How can a small helical protein cover a patch of aliphatic and aromatic side chains while also satisfying the charged and polar groups beside them? That is the problem posed by this largely helical site on a transposase IS204/IS1001/IS1096/IS1165 DDE domain-containing protein.

Target sequence: MTDIAHQLAISTSTVIRNHFLKYDRSVRCRVKIITMDMFSPYYDLAKQIFPSAKIVLDRFHIVQHLSCAMSRVRVQIMNQFERKSHEYKAIKHYWKLIQQDSRKLSDKRFYRPTFRMHLTNKEILDKHLSYSEDLKHYYNLYQLLLFHFQNKEPDKFFGSMENNLI

Starting 85-residue minibinder: NESEEKEKEEIKAMRKKIKDGKKQYEDSEKERQELLEEAKNSGGEEREYLLDQAENIDAQQAMLWESMMVLAFELAARILKLRNQ

A model of the two together, with the target as the first chain:
Amino acid sequence: MTDIAHQLAISTSTVIRNHFLKYDRSVRCRVKIITMDMFSPYYDLAKQIFPSAKIVLDRFHIVQHLSCAMSRVRVQIMNQFERKSHEYKAIKHYWKLIQQDSRKLSDKRFYRPTFRMHLTNKEILDKHLSYSEDLKHYYNLYQLLLFHFQNKEPDKFFGSMENNLI
Amino acid sequence: NESEEKEKEEIKAMRKKIKDGKKQYEDSEKERQELLEEAKNSGGEEREYLLDQAENIDAQQAMLWESMMVLAFELAARILKLRNQ
Repeated sequence: MTDIAHQLAISTSTVIRNHFLKYDRSVRCRVKIITMDMFSPYYDLAKQIFPSAKIVLDRFHIVQHLSCAMSRVRVQIMNQFERKSHEYKAIKHYWKLIQQDSRKLSDKRFYRPTFRMHLTNKEILDKHLSYSEDLKHYYNLYQLLLFHFQNKEPDKFFGSMENNLI
Repeated sequence: NESEEKEKEEIKAMRKKIKDGKKQYEDSEKERQELLEEAKNSGGEEREYLLDQAENIDAQQAMLWESMMVLAFELAARILKLRNQ
């Protein structure tokens, strides 16, 4: 997050507070639902101004944020290989497979020029996981955390994160 | 090296955020369960109020563990970057 975004959020917060505090609390308590971005700096402010409101997070961007975070892990692992190596080129070329939900991988076999073989997406992924124990570790963790999140299993989610992160 | 030490301090801060987030989730779950238990022994508007408060906590918990997943992989990337130096 940049200094400009931080400064804007502070200034905008003051404008928002001043605008809505003109209204009596009984009027503000009529607001029942507020939608905001997951990373919004306004969560605490919204709770102060609209004490009766349910804050519903806009989940539209969560998949993008997760994929972006996993992409940073992939890049760091990719950079452990020489740029001219097969491993580097393969991980760079097939980056989408690493960042997808494993349950959505296609099982159709096609010729893959990078490998000079007919492979499915799962077979390509298996090759990538064999290149690096770090990649295998964090890929499996990503899939495990995604699974527990989607199945609403918070104890398993936090347990998996604690046991496998670092 | 000052850049490396700054990154180590940021990693330490991120680990603390994750630990605090887990504790926040656990504390809020205890509160949610207490509200649900009290609601079982209540009726009318009091029961509806207690269930609504529990629902609010559930929404906050969803926000929290979504952010924890993102933070976990951002932390993993920073740790790997430091090791790659």

Every structure and outcome here comes from computation, and no affinity is measured. Each round alters the parent sequence, the best design so far. Residues belong to the binder unless marked as the target's.

Round 1. What follows from p.Gln24Lys in helix 1 and p.Ala76Pro in helix 2?

Prediction: The pair comes out ahead and becomes the parent sequence. Pro76 keeps alanine's contact with target Tyr138 and adds target Tyr142 and Leu165. Position 24 has no lasting contact either way, so proline is the likelier contributor, although it usually strains helices and is not tested alone.

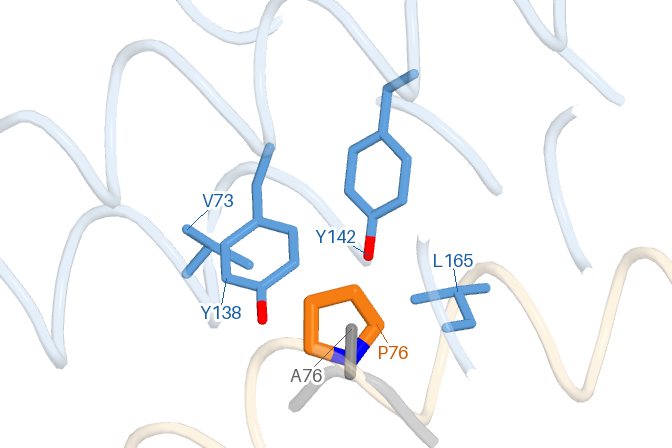
p.Ala76Pro, with the old side chain gray, the new one orange, and target Val73, Tyr138, Tyr142 and Leu165 blue. Each close-up shows one of several predicted models, with close polar atoms joined by dashes; the text goes by what most predictions agree on, which may be fewer bonds.

Round 2. How does p.Glu66Met, removing a charge from helix 2, fare?

Prediction: It is tolerated, and the parent sequence stays. Methionine keeps target Met38 but trades target Phe39, Phe60 and Phe149 for Tyr43 and Leu57, apparently an even exchange.

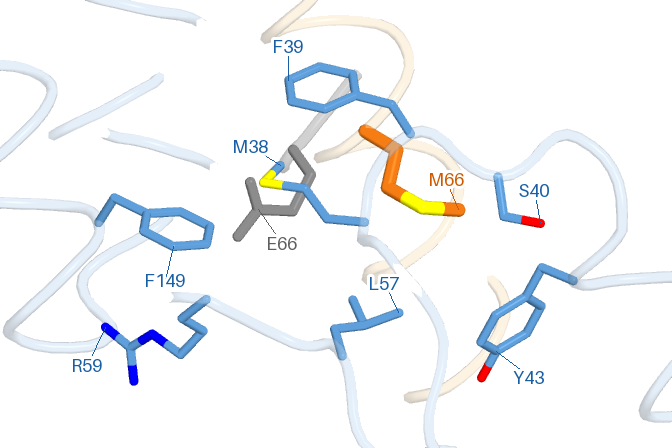
p.Glu66Met among target Met38, Phe39, Tyr43, Leu57 and Phe149.

Round 3. What happens when p.Ala59Tyr and p.Ala72Tyr add rings to helix 2?

Prediction: The design falls far behind. Tyr59 gains a hydrogen bond to the backbone of target Ser40, and Tyr72 reaches target Phe157 and Phe158, but Ile18 loses target Met161 and Ile166. Either ring may disturb the surrounding fit.

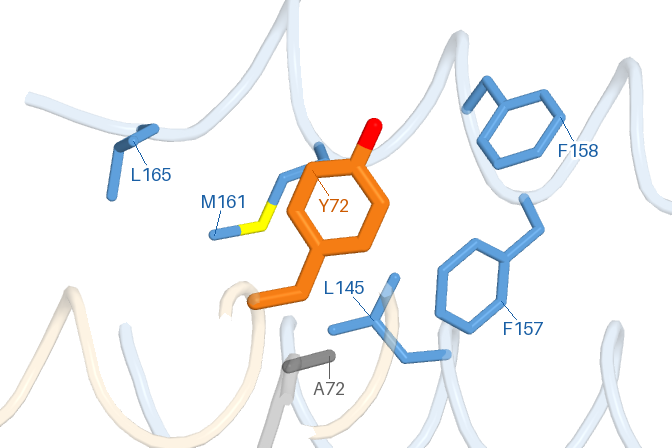
p.Ala72Tyr beside target Phe157, Phe158 and Met161.

Round 4. What about p.Arg15Asn in helix 1 with p.Asn56Thr in helix 2?

Prediction: Together they are damaging. Arg15 hydrogen-bonds to the backbone of target Leu165 and touches target Ile166, whereas the shorter asparagine does neither. Thr56 rests against target Tyr43 without the former hydrogen bond. Either loss could matter.

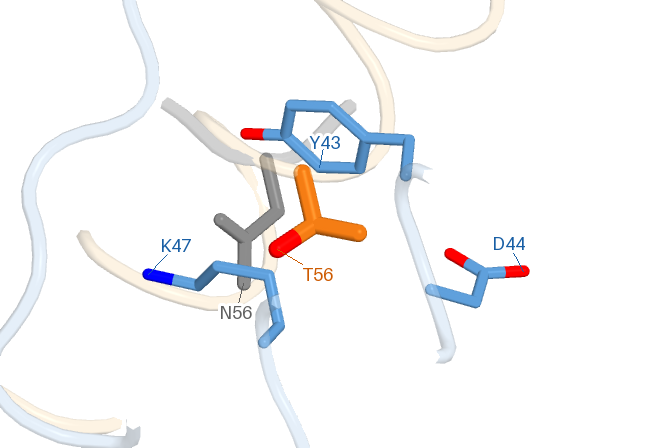
p.Asn56Thr near target Tyr43, Asp44 and Lys47.

Round 5. What does p.Asn84Ala do at the end of helix 2?

Prediction: It comes out far behind. The asparagine amide hydrogen-bonds to target Gln76 and Gln80, which a methyl group cannot do. These bonds probably secure this end of the helix.

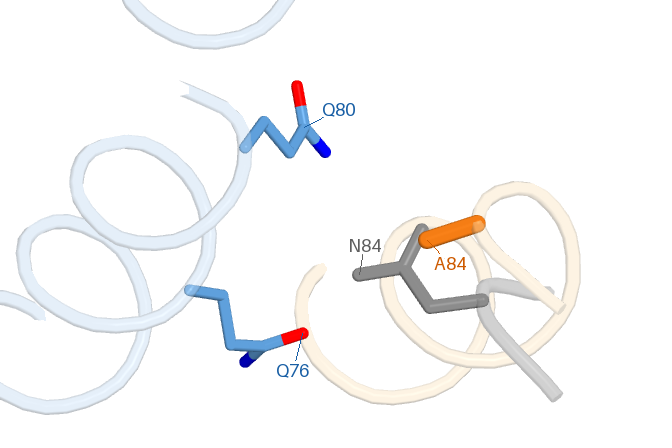
p.Asn84Ala opposite target Gln76 and Gln80.

Round 6. How do p.Lys19Glu in helix 1 and p.Glu55Pro in helix 2 fare?

Prediction: They finish about level and are not kept. Position 19 loses target Ile166, and position 55 its salt bridge to target Lys54. A salt bridge gained between Glu66 and target Arg59 may help compensate.

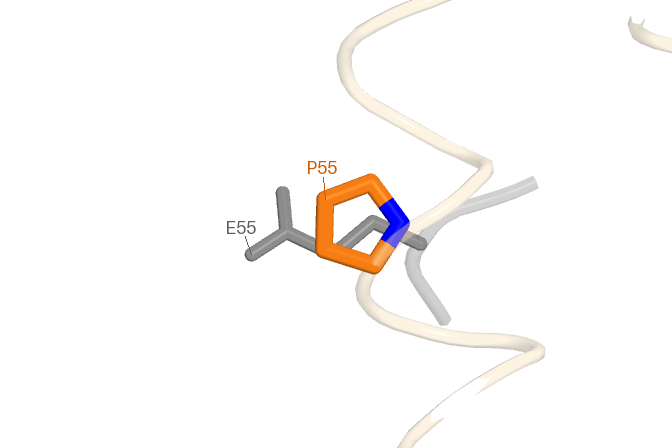
p.Glu55Pro, with the old binder overlaid on the new pose and no target residue near enough to draw.

Round 7. What results from p.Lys22Tyr in helix 1 and p.Met69Tyr in helix 2?

Prediction: The combination is severely damaging. Tyr22 gives up lysine's salt bridge to target Glu162. Tyr69 retains target Ile62, Phe149 and Phe157 but loses target Phe60. The missing charge, a rigid ring replacing a flexible chain, or both could be responsible.

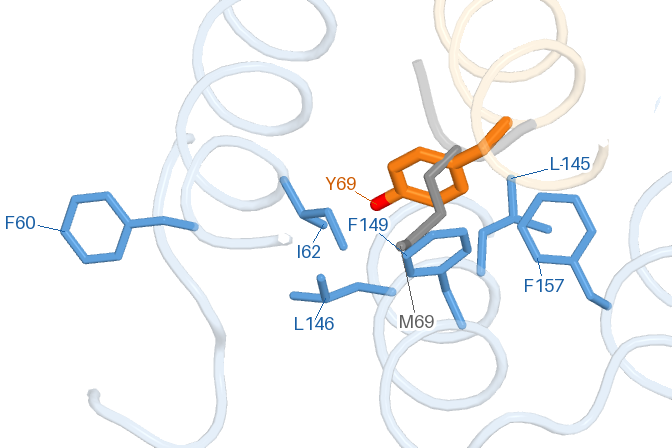
p.Met69Tyr among target Phe60, Ile62, Phe149 and Phe157.

Round 8. What is the effect of the adjacent helix 2 changes p.Trp65Gln and p.Glu66Leu?

Prediction: They are advantageous, and both are carried forward. Gln65 keeps only target Phe149 and Phe157 from tryptophan's broad footprint. Binder Leu66 trades target Phe39 and Phe60 for target Ile62 and Leu66, while Met69 gains target Leu66 and Leu145. The helix may sit better against this nonpolar surface, though neither change can take sole credit.

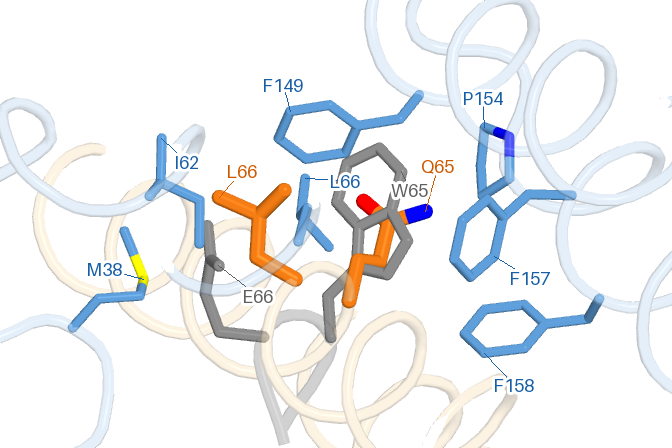
p.Trp65Gln and p.Glu66Leu against target Ile62, Leu66, Phe149 and Phe157.

Round 9. How does the interface respond to p.Met69Arg?

Prediction: The variant lands far behind, and the binder cannot be placed reliably. Met69 lies among target Leu66, Leu145, Leu146 and Phe157, where burying a charge is presumably costly.

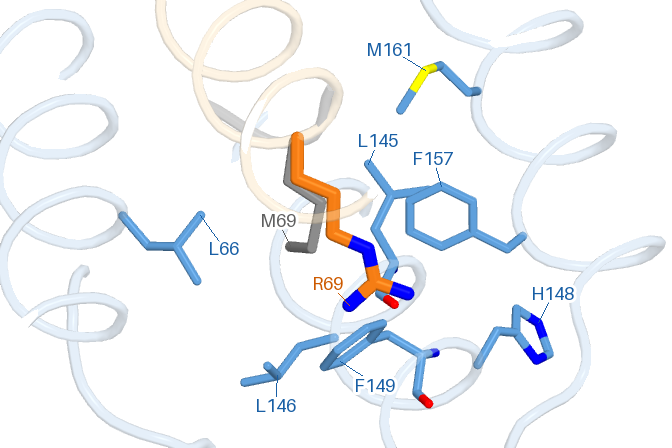
p.Met69Arg overlaid on the earlier pose, with target Leu66, Leu145, Leu146 and Phe157.

Round 10. What if p.Met69Ser accompanies p.Pro76Tyr?

Prediction: The pair is strongly damaging. Small, polar serine only grazes the hydrophobic pocket that methionine fills. Tyr76 adds target His137 and Ile166. An underfilled pocket is a plausible cause, but the tyrosine may contribute.

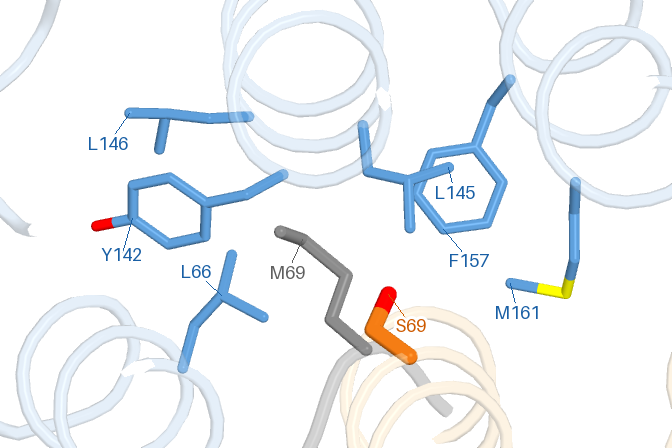
p.Met69Ser with target Leu66, Leu145, Phe157 and Met161.

Round 11. Where do p.Lys22Phe and p.Tyr25Asn, both in helix 1, leave the design?

Prediction: It comes out far behind, and its pose shifts. Phe22 touches target Glu162 but cannot form a salt bridge, and Asn25 loses tyrosine's packing against target Pro154 and Phe158. The original pair may help orient the binder.

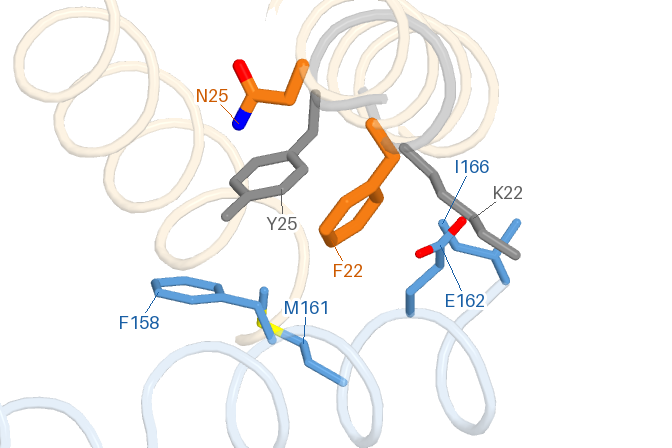
p.Lys22Phe and p.Tyr25Asn, with the old binder overlaid on the new pose, near target Phe158, Glu162 and Ile166.

Round 12. What comes of moving a side-chain branch with p.Leu66Ile?

Prediction: The change is tolerated but not adopted. Both isomers touch target Met38, Ile62, Leu66 and Phe149, suggesting that this spot accepts either shape.

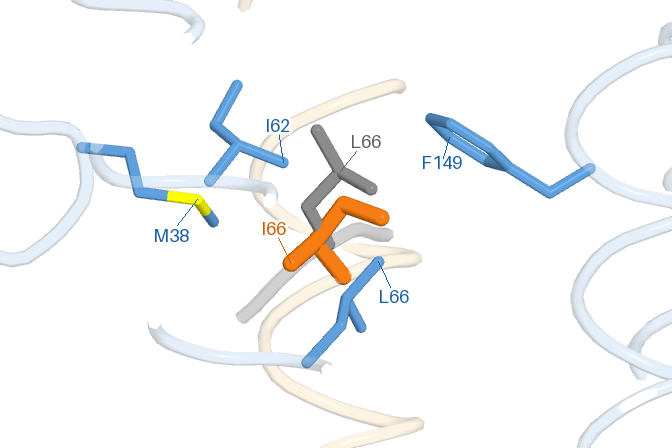
p.Leu66Ile amid target Met38, Ile62, Leu66 and Phe149.

Round 13. How does p.Ala72Phe fare in helix 2?

Prediction: It comes out ahead and joins the parent sequence. The ring keeps target Met161 and Leu165 and extends to target Leu141, Leu145 and Asn164, probably filling space that alanine leaves open. Tyrosine in round 3 differs in its hydroxyl, its companion change and its parent sequence, any of which could explain the contrast.

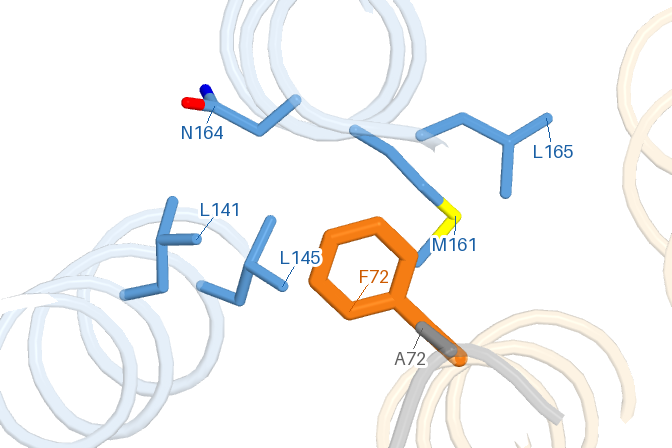
p.Ala72Phe with target Leu141, Leu145, Met161, Asn164 and Leu165.

Round 14. What follows from p.Gln65Met with p.Phe72Ser?

Prediction: The design falls behind. Met65 adds target Pro154 and Phe158, but Ser72 retains only target Met161. Given round 13, losing the ring is the likelier cause.

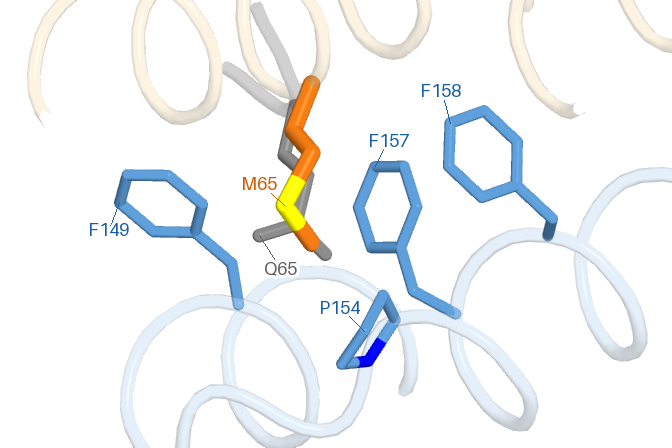
p.Gln65Met beside target Phe149, Pro154, Phe157 and Phe158.

Round 15. What do p.Pro76Gln and p.Lys81Leu do farther along helix 2?

Prediction: They come out about even, so the parent sequence stands. Binder Gln76 adds a hydrogen bond to target Tyr138, and Leu81 touches target Gln76 as lysine does. Phe72 loses target Leu145, perhaps offsetting any gain.

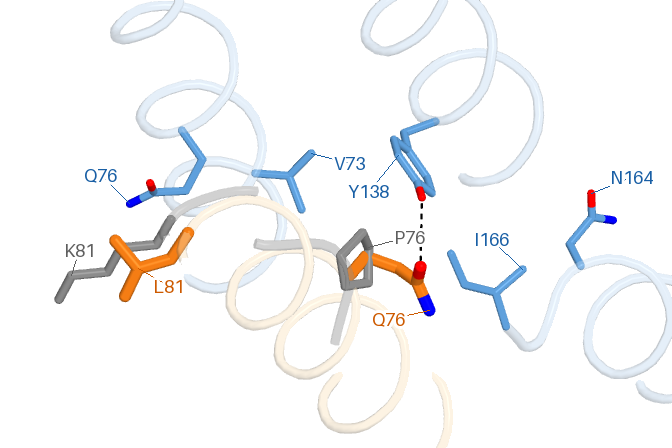
p.Pro76Gln and p.Lys81Leu near target Val73, Gln76 and Tyr138.

Round 16. What happens with p.Leu64Phe and p.Met69Lys in helix 2?

Prediction: They are severely damaging, and no dependable pose emerges. Leu64 only brushes target Met38 and Phe39, whereas Met69 is surrounded by nonpolar groups. Round 9 points to the charge, although the added ring cannot be excluded.

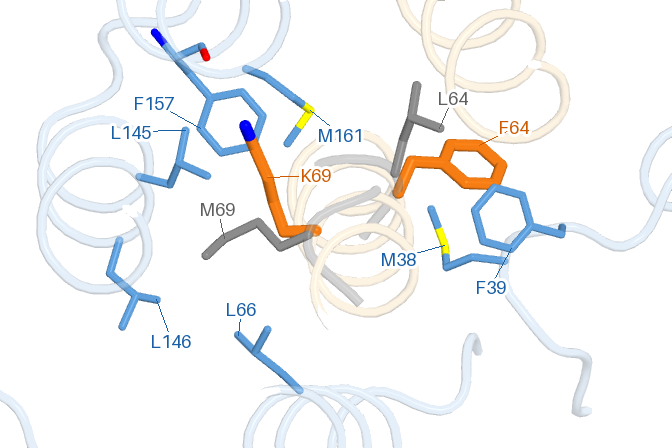
p.Met69Lys and p.Leu64Phe overlaid on the earlier pose, with target Met38, Phe39, Leu145 and Phe157.

Round 17. How does p.Phe73Met, exchanging nonpolar side chains in helix 2, turn out?

Prediction: It comes out behind. Methionine keeps target Tyr138 and Tyr142 but loses target Ala69, Met70, Leu141 and Leu145. The ring's breadth seems to matter beyond hydrophobicity alone.

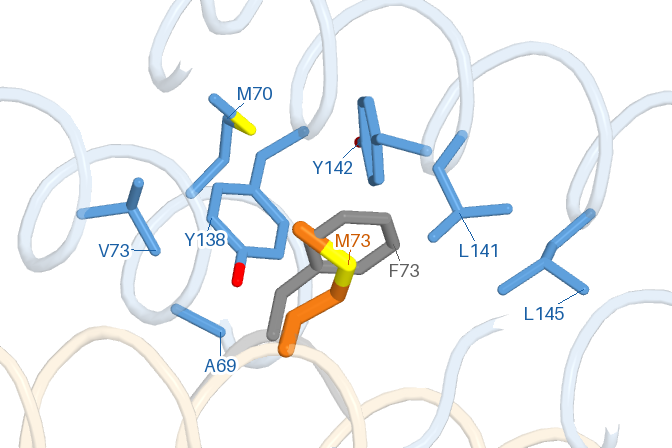
p.Phe73Met among target Ala69, Met70, Tyr138, Leu141, Tyr142 and Leu145.

The best design is that of round 13, carrying p.Gln24Lys, p.Trp65Gln, p.Glu66Leu, p.Ala72Phe and p.Ala76Pro. It comes out far ahead of the start in the prediction, with a confidently modelled interface.

Final sequence: NESEEKEKEEIKAMRKKIKDGKKKYEDSEKERQELLEEAKNSGGEEREYLLDQAENIDAQQAMLQLSMMVLFFELPARILKLRNQ

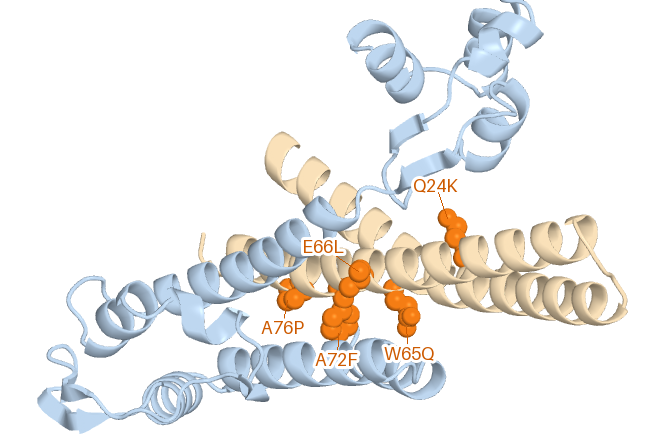
The final complex, with the target pale blue, the binder pale orange and side chains that differ from the start as orange spheres.

The predictions favor a hydrophobic face on helix 2: flexible Met69 among target Leu66, Leu145, Leu146 and Phe157, with phenylalanines at 72 and 73. Leucine or isoleucine suits position 66 alongside Gln65, and position 76 accepts proline or glutamine.

Around this core, they favor an amide at position 84 for hydrogen bonding to target Gln76. Paired changes suggest, less firmly, keeping Arg15 for the target backbone, Lys22 for target Glu162 and Tyr25 for target Pro154 and Phe158. They argue against a positive charge at 69, probably against serine or tyrosine there too, and against giving up the rings at 72 and 73 or the amide at 84.